# Editing an antibody Fv against a Halostella DUF7344 protein

The binder covered a mostly helical surface of a DUF7344 domain-containing protein from Halostella, where histidines and hydrophobic side chains lay among charged ones. All structures and binding outcomes here were predicted, not measured.

Target: MTVTVGDPNDVFCALSDARRRHVLYYLLEHDDASLDELADVISGWLTVGRGMTTTPHRRNRIRTDLHHVHLPMLADFGFLEYDWESHHVELRDLSDEIHKLLDESLSVERARTTETPSPLRSQGG

Starting Fv: VH: DVQLQESGPGLVKPSQSLSLTCSVTGYSITSAPQWSWIRQFPGNKLEWMGYIFIDGETYFNPSLKSRFSITRDTSKNQFFLKLNSVTTEDTATYYCTRLDAKQQGFDFWGQGTSVTVSS VL: DIQLTQTTSSLSASLGDRVTISCRASQDIDFNLNWYQQKPDGTVKLLIYYAFFLHSGVPSRFTASGSGRDYSLAISNLEQEDIATYFCQQSYYNRYTFGGGTKLEIK

Computed backbone of the complex, before any changes:
Amino acid sequence: MTVTVGDPNDVFCALSDARRRHVLYYLLEHDDASLDELADVISGWLTVGRGMTTTPHRRNRIRTDLHHVHLPMLADFGFLEYDWESHHVELRDLSDEIHKLLDESLSVERARTTETPSPLRSQGG
Amino acid sequence: DVQLQESGPGLVKPSQSLSLTCSVTGYSITSAPQWSWIRQFPGNKLEWMGYIFIDGETYFNPSLKSRFSITRDTSKNQFFLKLNSVTTEDTATYYCTRLDAKQQGFDFWGQGTSVTVSS
Amino acid sequence: DIQLTQTTSSLSASLGDRVTISCRASQDIDFNLNWYQQKPDGTVKLLIYYAFFLHSGVPSRFTASGSGRDYSLAISNLEQEDIATYFCQQSYYNRYTFGGGTKLEIK
Repeated sequence: MTVTVGDPNDVFCALSDARRRHVLYYLLEHDDASLDELADVISGWLTVGRGMTTTPHRRNRIRTDLHHVHLPMLADFGFLEYDWESHHVELRDLSDEIHKLLDESLSVERARTTETPSPLRSQGG
Repeated sequence: DVQLQESGPGLVKPSQSLSLTCSVTGYSITSAPQWSWIRQFPGNKLEWMGYIFIDGETYFNPSLKSRFSITRDTSKNQFFLKLNSVTTEDTATYYCTRLDAKQQGFDFWGQGTSVTVSS
Repeated sequence: DIQLTQTTSSLSASLGDRVTISCRASQDIDFNLNWYQQKPDGTVKLLIYYAFFLHSGVPSRFTASGSGRDYSLAISNLEQEDIATYFCQQSYYNRYTFGGGTKLEIK
């Protein structure tokens, strides 16, 4: 049975957290992943995007949060399937609206992480 | 309707072990990702103690160190806490709770059971 | 660990009033903040999840807002049944933490 994401509140909850967004961005490109691959994805994002050192302890916490919280949550919303025994994750078929929203969200994220702060902007009015 | 009910002794002597049972009705404990114990100290401070995940893994508040464990019996639809080597600082009201995956919130709580640690 | 501070420990108001309860996190928590009501008999109910959304069965006179570190719960048209202690709780990390609570009393 295919479950689709239709409730705007569910979409907001799913996308409100950067960790969940980066899980979805990865799956949009790769369709599936293991829990350990996603832990590496989030660890990499924290290192490069946030300037945070990823220690073995921090990576273990990221993996635990994904396993116990984020992947079950995203599965319950209908974004992905998560087999908690095999640790296999697979993106579900998403509506065109959700795909477009995720693509736009990713575009905004990339613009923010590559943007050089402007010293001053001139604005009319 | 989902209901949670704590049971166990209300009085425990220092250095002994505290054991509590959470009985769940109206919902299978294998259908939610997390089942937690939360306690409330005199003075209202709430402390999350730990959870058991759907696969049987547990995750505990470091403040409890190695004194704390959570187990379950899926055939009875129950989960349990055990807290070893209790002191008077473990005097609290103990709640069992369910974490809802979509809301990431504790949406059902037991009534709470008062536990006093006293000689 | 993420600390949550509810600077107001006790609040008095009259029936029909609007009250606001604040919660500040020690870091940005990206809307991962919930609100709970604890009645005097100890009964605890989830009111608000994800900083904004009403849990099923919660009256619409409860509203909430916030972002980053700063969050608030508002109760409009205060009723007698709203006498309770209100707690915020973060779910940004699965080492869940709670605010110290704000006790609401009716004058």

Numbering is sequential along each chain. Binder residues are labelled heavy-chain or light-chain; all others are the target's. Each round edited the parent, the best design so far.

## Round 1: heavy-chain Ala101 to Ile

Changing heavy-chain Ala101 to Ile, in CDR-H3, helped predicted binding, and this variant became the parent. Alanine had touched only target Asp76, whereas isoleucine also reached Pro72 and Met73. The larger branched side chain probably covered that hydrophobic patch better.

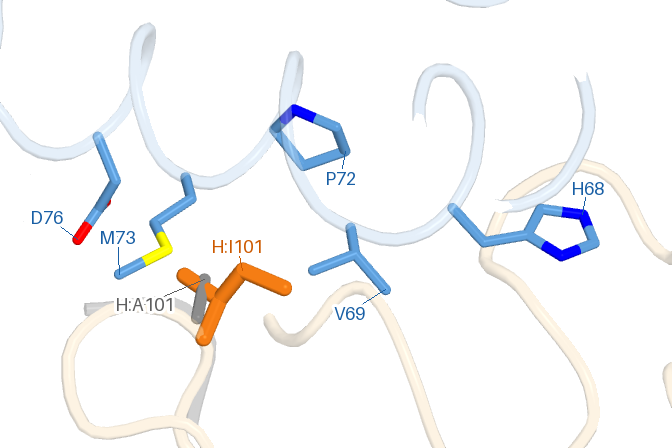
Heavy-chain Ala101 (gray) to Ile (orange), with target Pro72, Met73 and Asp76 (blue). Each close-up shows one of several predicted models, with close polar atoms joined by dashes; some don't hold up in repeat predictions, and the text doesn't count them.

## Round 2: heavy-chain Glu57 to Ser

With heavy-chain Glu57 changed to Ser, in CDR-H2, computed affinity was about the same, so the parent stayed. Both side chains hydrogen-bonded to target His68, suggesting that the bond mattered more than the negative charge.

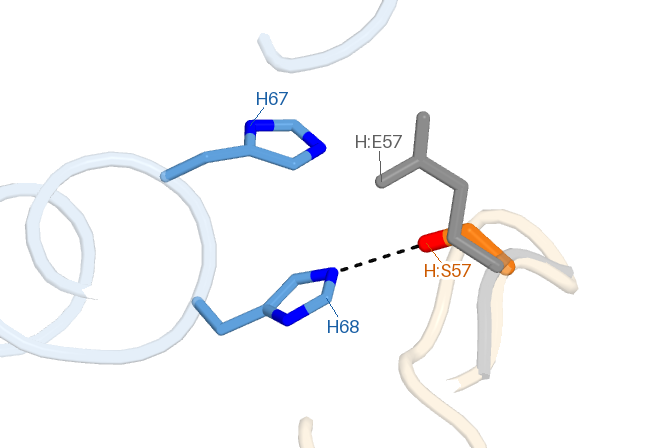
Heavy-chain Glu57 to Ser, with target His67 and His68.

## Round 3: heavy-chain Gln34 to Arg

Heavy-chain Gln34 to Arg, in CDR-H1, destabilized the modelled complex and was dropped. Arginine kept glutamine's hydrogen bond to the target His68 backbone, but CDR-H2 traded contacts with His67 and His68 for new ones with Trp84. The longer side chain may have unsettled that neighboring loop.

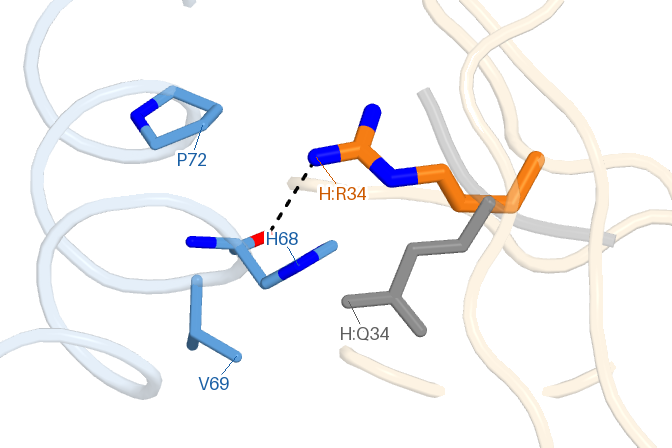
Heavy-chain Gln34 to Arg, with target His68, Val69 and Pro72.

## Round 4: heavy-chain Asp55 to Trp

The heavy-chain Asp55 to Trp variant had lower predicted affinity than the parent and was set aside. The CDR-H2 aspartate had hydrogen-bonded to target His67 and rested against Trp84. Tryptophan lay against both without making the bond, and heavy-chain Phe53 lost contact with His67. The indole was perhaps too bulky.

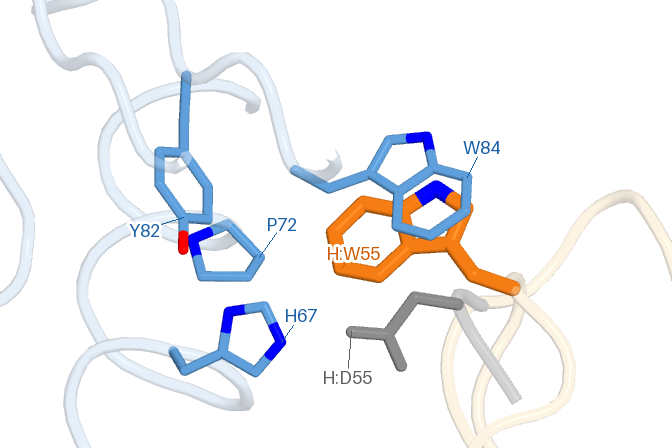
Heavy-chain Asp55 to Trp, with target His67 and Trp84.

## Round 5: heavy-chain Asp55 to Asn

Heavy-chain Asp55 to Asn appeared to have little effect on modelled binding, and the parent stood. Asparagine stayed against target Trp84 but, like tryptophan, gave up the His67 bond and cost heavy-chain Phe53 its His67 contact. Those losses were therefore tolerable, pointing to size as the likelier constraint.

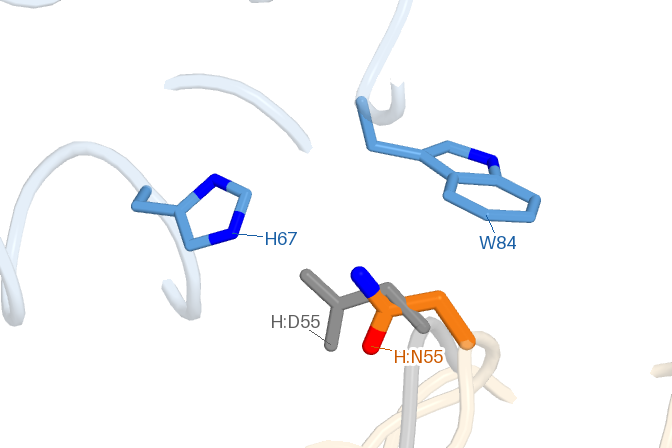
Heavy-chain Asp55 to Asn, with target His67 and Trp84.

## Round 6: heavy-chain Phe53 to Ser

Replacing heavy-chain Phe53 with Ser lowered predicted affinity, so the edit was discarded. The CDR-H2 ring had nestled against target His67, His68 and Pro72, while serine merely grazed Trp84. A small hydroxyl presumably could not replace a flat face against those three rings.

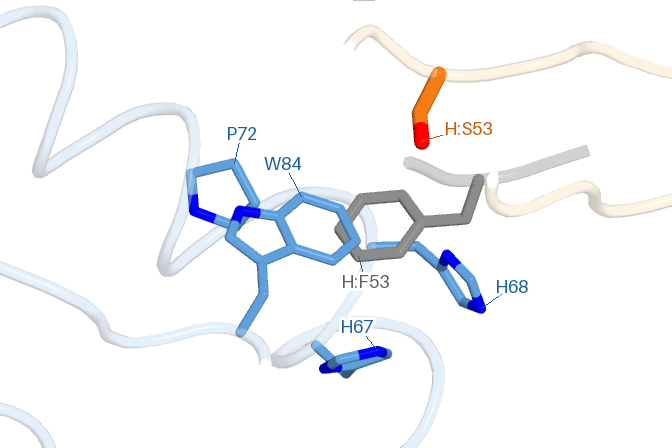
Heavy-chain Phe53 to Ser, with target His67, His68, Pro72 and Trp84.

## Round 7: heavy-chain Gln34 to Arg and Tyr59 to Trp; light-chain Gln27 to Asp and Tyr50 to Phe

Together, heavy-chain Gln34 to Arg and Tyr59 to Trp and light-chain Gln27 to Asp and Tyr50 to Phe helped predicted binding, and all entered the parent.

In CDR-L2, light-chain Phe50 gave up tyrosine's hydrogen bond to target Arg20 and its Met73 contact, lying instead against Phe12, Cys13 and Ser16. Heavy-chain Trp59 kept tyrosine's contact with Thr64, heavy-chain Arg34 only brushed His68 and Val69, and light-chain position 27 made no lasting contact either way. No single edit could be credited, and heavy-chain Arg34 alone had been unfavorable.

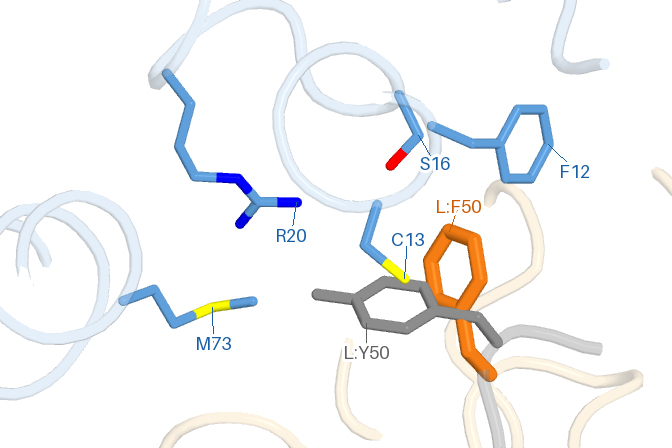
Light-chain Tyr50 to Phe, with target Phe12, Cys13, Ser16, Arg20 and Met73.

## Round 8: heavy-chain Tyr51 to Glu; light-chain Asp28 to Glu, Tyr92 to Met and Tyr96 to Met

With heavy-chain Tyr51 to Glu and light-chain Asp28 to Glu, Tyr92 to Met and Tyr96 to Met in place, computed affinity was far lower, and none was kept.

Heavy-chain Tyr51, in CDR-H2, had both hydrogen-bonded to and leaned on target His68; glutamate did neither. Light-chain position 92 lost its backbone bond to Arg19, and light-chain positions 28 and 96 lost glancing contacts with Arg121 and Val69, respectively. The blame could not be apportioned.

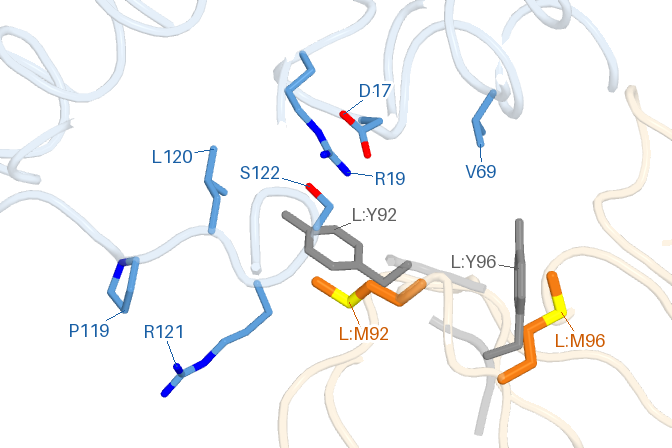
Light-chain Tyr92 to Met and Tyr96 to Met, with target Arg19, Val69 and Arg121.

## Round 9: light-chain Tyr93 to Gly

Light-chain Tyr93 to Gly, in CDR-L3, stabilized the modelled complex and was carried forward. Tyrosine had only skimmed target Arg19 and Leu120. Glycine made a backbone hydrogen bond to Arg61, and heavy-chain Trp59 gained contact with that arginine, although light-chain Tyr92 lost its Arg19 bond. Removing the ring may have freed the loop to approach Arg61.

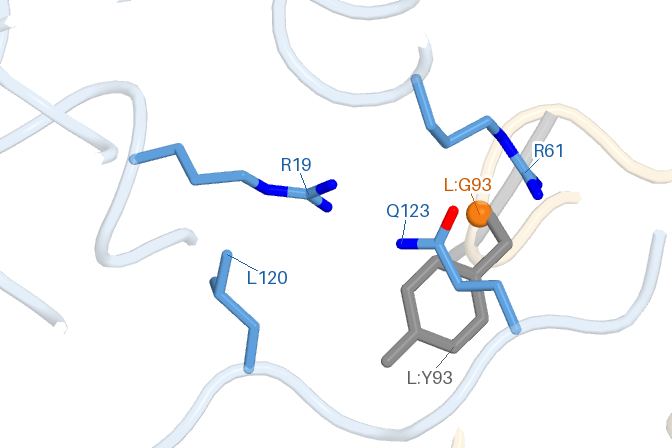
Light-chain Tyr93 to Gly, with target Arg19, Arg61 and Leu120.

## Round 10: heavy-chain Tyr51 to Phe

The heavy-chain Tyr51 to Phe variant fell far below the parent in predicted affinity and was dropped. Without the hydroxyl, both the hydrogen bond and the ring contact with target His68 disappeared, and the binder shifted. That bond probably held the ring in place, a reading consistent with the glutamate in round 8.

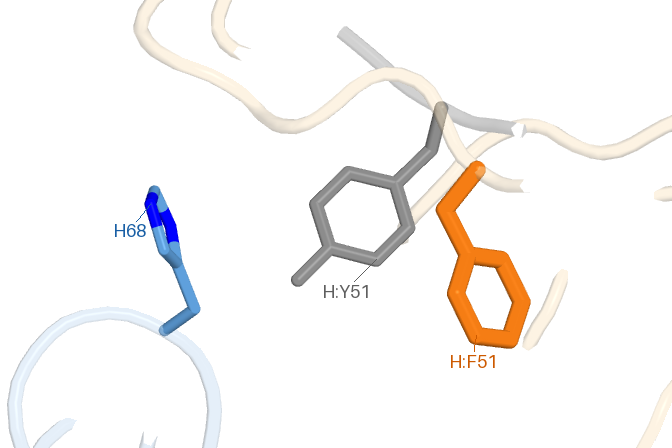
Heavy-chain Tyr51 to Phe, with target His68.

## Round 11: heavy-chain Glu57 to Pro

Heavy-chain Glu57 to Pro appeared to impair modelled binding severely and was discarded. Unlike glutamate or serine, proline had no side-chain group to bond with target His68, and it may also have distorted the backbone. The Fv moved, losing CDR-H2 contacts with His67, His68 and Trp84.

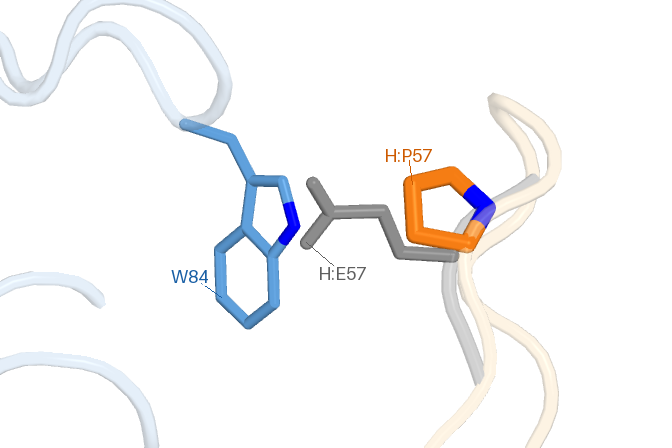
Heavy-chain Glu57 to Pro, with target Trp84 and the old binder overlaid on the new pose.

## Round 12: light-chain Arg95 to Lys

Exchanging light-chain Arg95 for Lys sharply lowered predicted affinity, and the parent stayed. The CDR-L3 arginine had hydrogen-bonded to the backbone of target Gly124, despite sitting near the like-charged Arg61. Lysine held no stable contact, suggesting that the guanidinium's reach and geometry counted for more than charge alone.

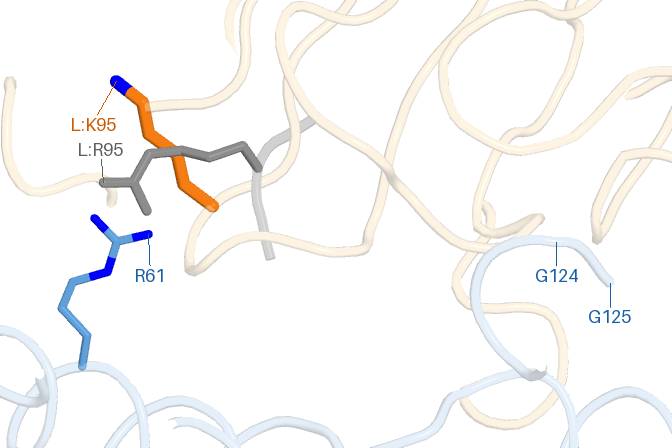
Light-chain Arg95 to Lys, with target Arg61, Gly124 and Gly125.

## Round 13: heavy-chain Ile101 to Leu

Changing heavy-chain Ile101 to Leu badly hurt predicted binding, so isoleucine remained. It had sat against target Pro72 and Met73, whereas leucine only grazed these and Asp76. The binder shifted and lost CDR-H2 contacts with His67 and His68. Since the two side chains are isomers, shape was the likely difference.

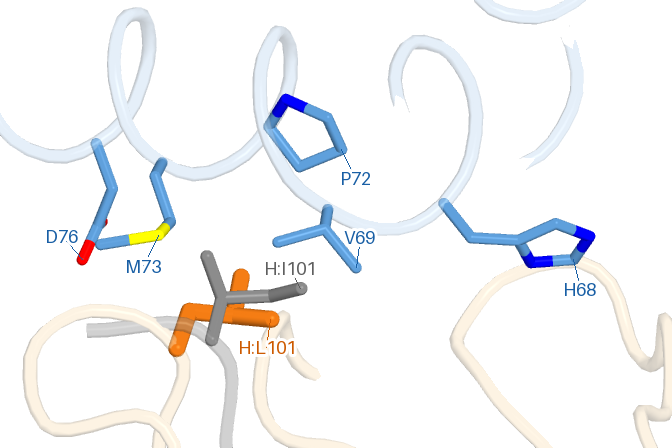
Heavy-chain Ile101 to Leu, with target Pro72, Met73 and Asp76.

## Round 14: heavy-chain Asp55 to Gln

Once heavy-chain Asp55 became Gln, computed affinity was much lower, and the edit was dropped. Glutamine kept neither the bond to target His67 nor the Trp84 contact, and heavy-chain Tyr51 no longer lay against His68. With asparagine tolerated and tryptophan unfavorable, this position seemed to need a short side chain.

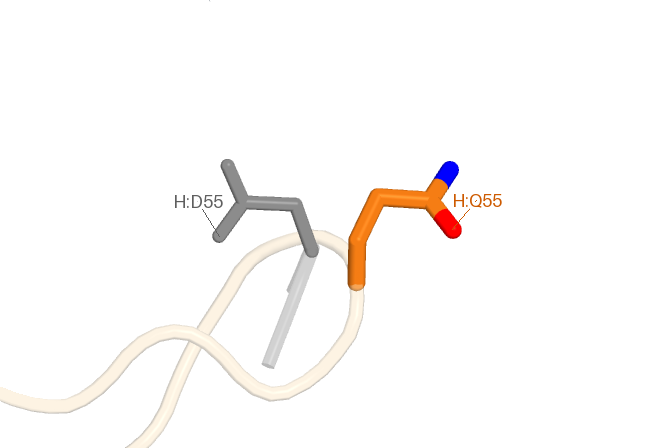
Heavy-chain Asp55 to Gln, with the old binder overlaid on the new pose and no target residue near enough to draw.

## Round 15: heavy-chain Glu57 to Arg

Heavy-chain Glu57 to Arg greatly destabilized the modelled complex and was not kept. Arginine exchanged the hydrogen bond to target His68 for a salt bridge with Glu85, while the Fv moved and heavy-chain Tyr51 lost its own hold on His68. The new ion pair apparently could not compensate.

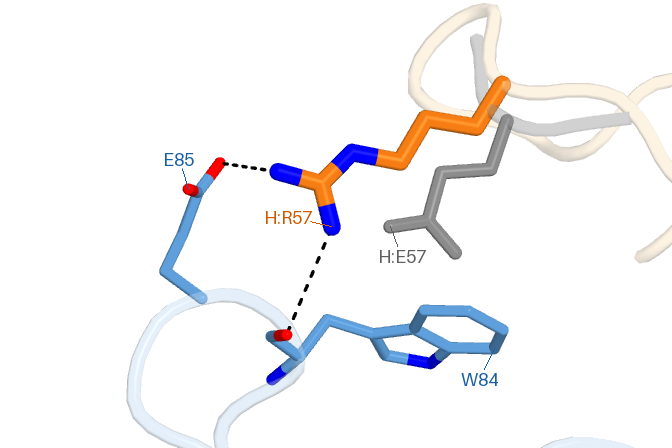
Heavy-chain Glu57 to Arg, with target Trp84 and Glu85 and the old binder overlaid on the new pose.

## Round 16: light-chain Phe31 to Ile

The light-chain Phe31 to Ile variant had far lower predicted affinity than the parent and was set aside. In the parent, this CDR-L1 ring had no persistent target contact. Isoleucine gained one with Ser16, yet the binder shifted and CDR-H2 lost contacts with His67, His68 and Trp84. The local contacts did not explain this.

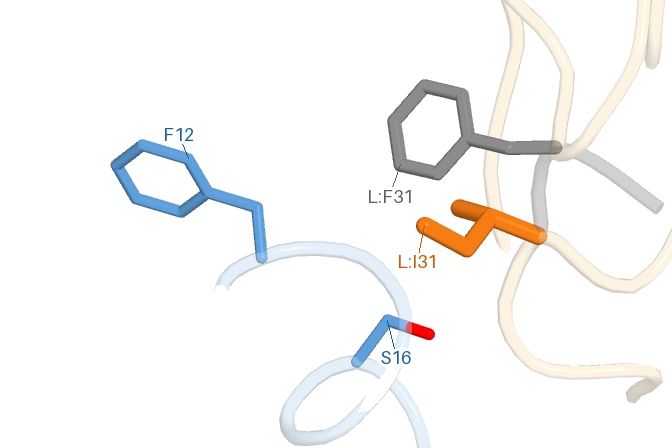
Light-chain Phe31 to Ile, with target Phe12 and Ser16.

## The final design

The best design came from round 9, with a confidently modelled interface and far better predicted binding than the start. It carried heavy-chain Arg34, Trp59 and Ile101 and light-chain Asp27, Phe50 and Gly93.

Final Fv: VH: DVQLQESGPGLVKPSQSLSLTCSVTGYSITSAPRWSWIRQFPGNKLEWMGYIFIDGETWFNPSLKSRFSITRDTSKNQFFLKLNSVTTEDTATYYCTRLDIKQQGFDFWGQGTSVTVSS VL: DIQLTQTTSSLSASLGDRVTISCRASDDIDFNLNWYQQKPDGTVKLLIYFAFFLHSGVPSRFTASGSGRDYSLAISNLEQEDIATYFCQQSYGNRYTFGGGTKLEIK

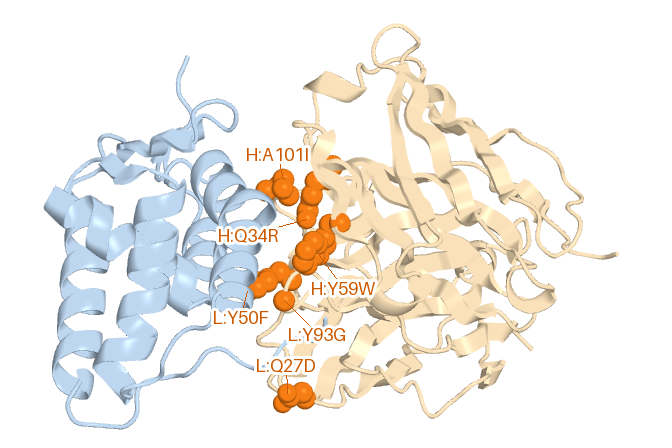
The final complex, with the target pale blue, the binder pale orange and the changed side chains as orange spheres.

## What the target wants

The predictions favored a close fit of CDR-H2 around target His67, His68 and Trp84: tyrosine at heavy-chain 51, an aromatic ring at heavy-chain 53, short Asp or Asn at heavy-chain 55, and a hydrogen-bonding Glu or Ser at heavy-chain 57. Against Pro72 and Met73, they preferred isoleucine at heavy-chain 101 to alanine or leucine. They also favored glycine at light-chain 93 beside Arg61, arginine at light-chain 95 for the Gly124 backbone, and retaining light-chain Phe31.

Salt bridges from heavy-chain Lys102 to target Asp10 and from light-chain Asp30 to Arg121, and light-chain Phe50 and Phe53 against Cys13, also supported the modelled interface, though none was tested alone.

The predictions argued against lengthening heavy-chain 55, placing Pro or Arg at heavy-chain 57, or trading the hold on the target's histidines for contacts elsewhere. Even conservative swaps, Tyr to Phe, Ile to Leu and Arg to Lys, were costly in the models where a specific bond or shape was lost.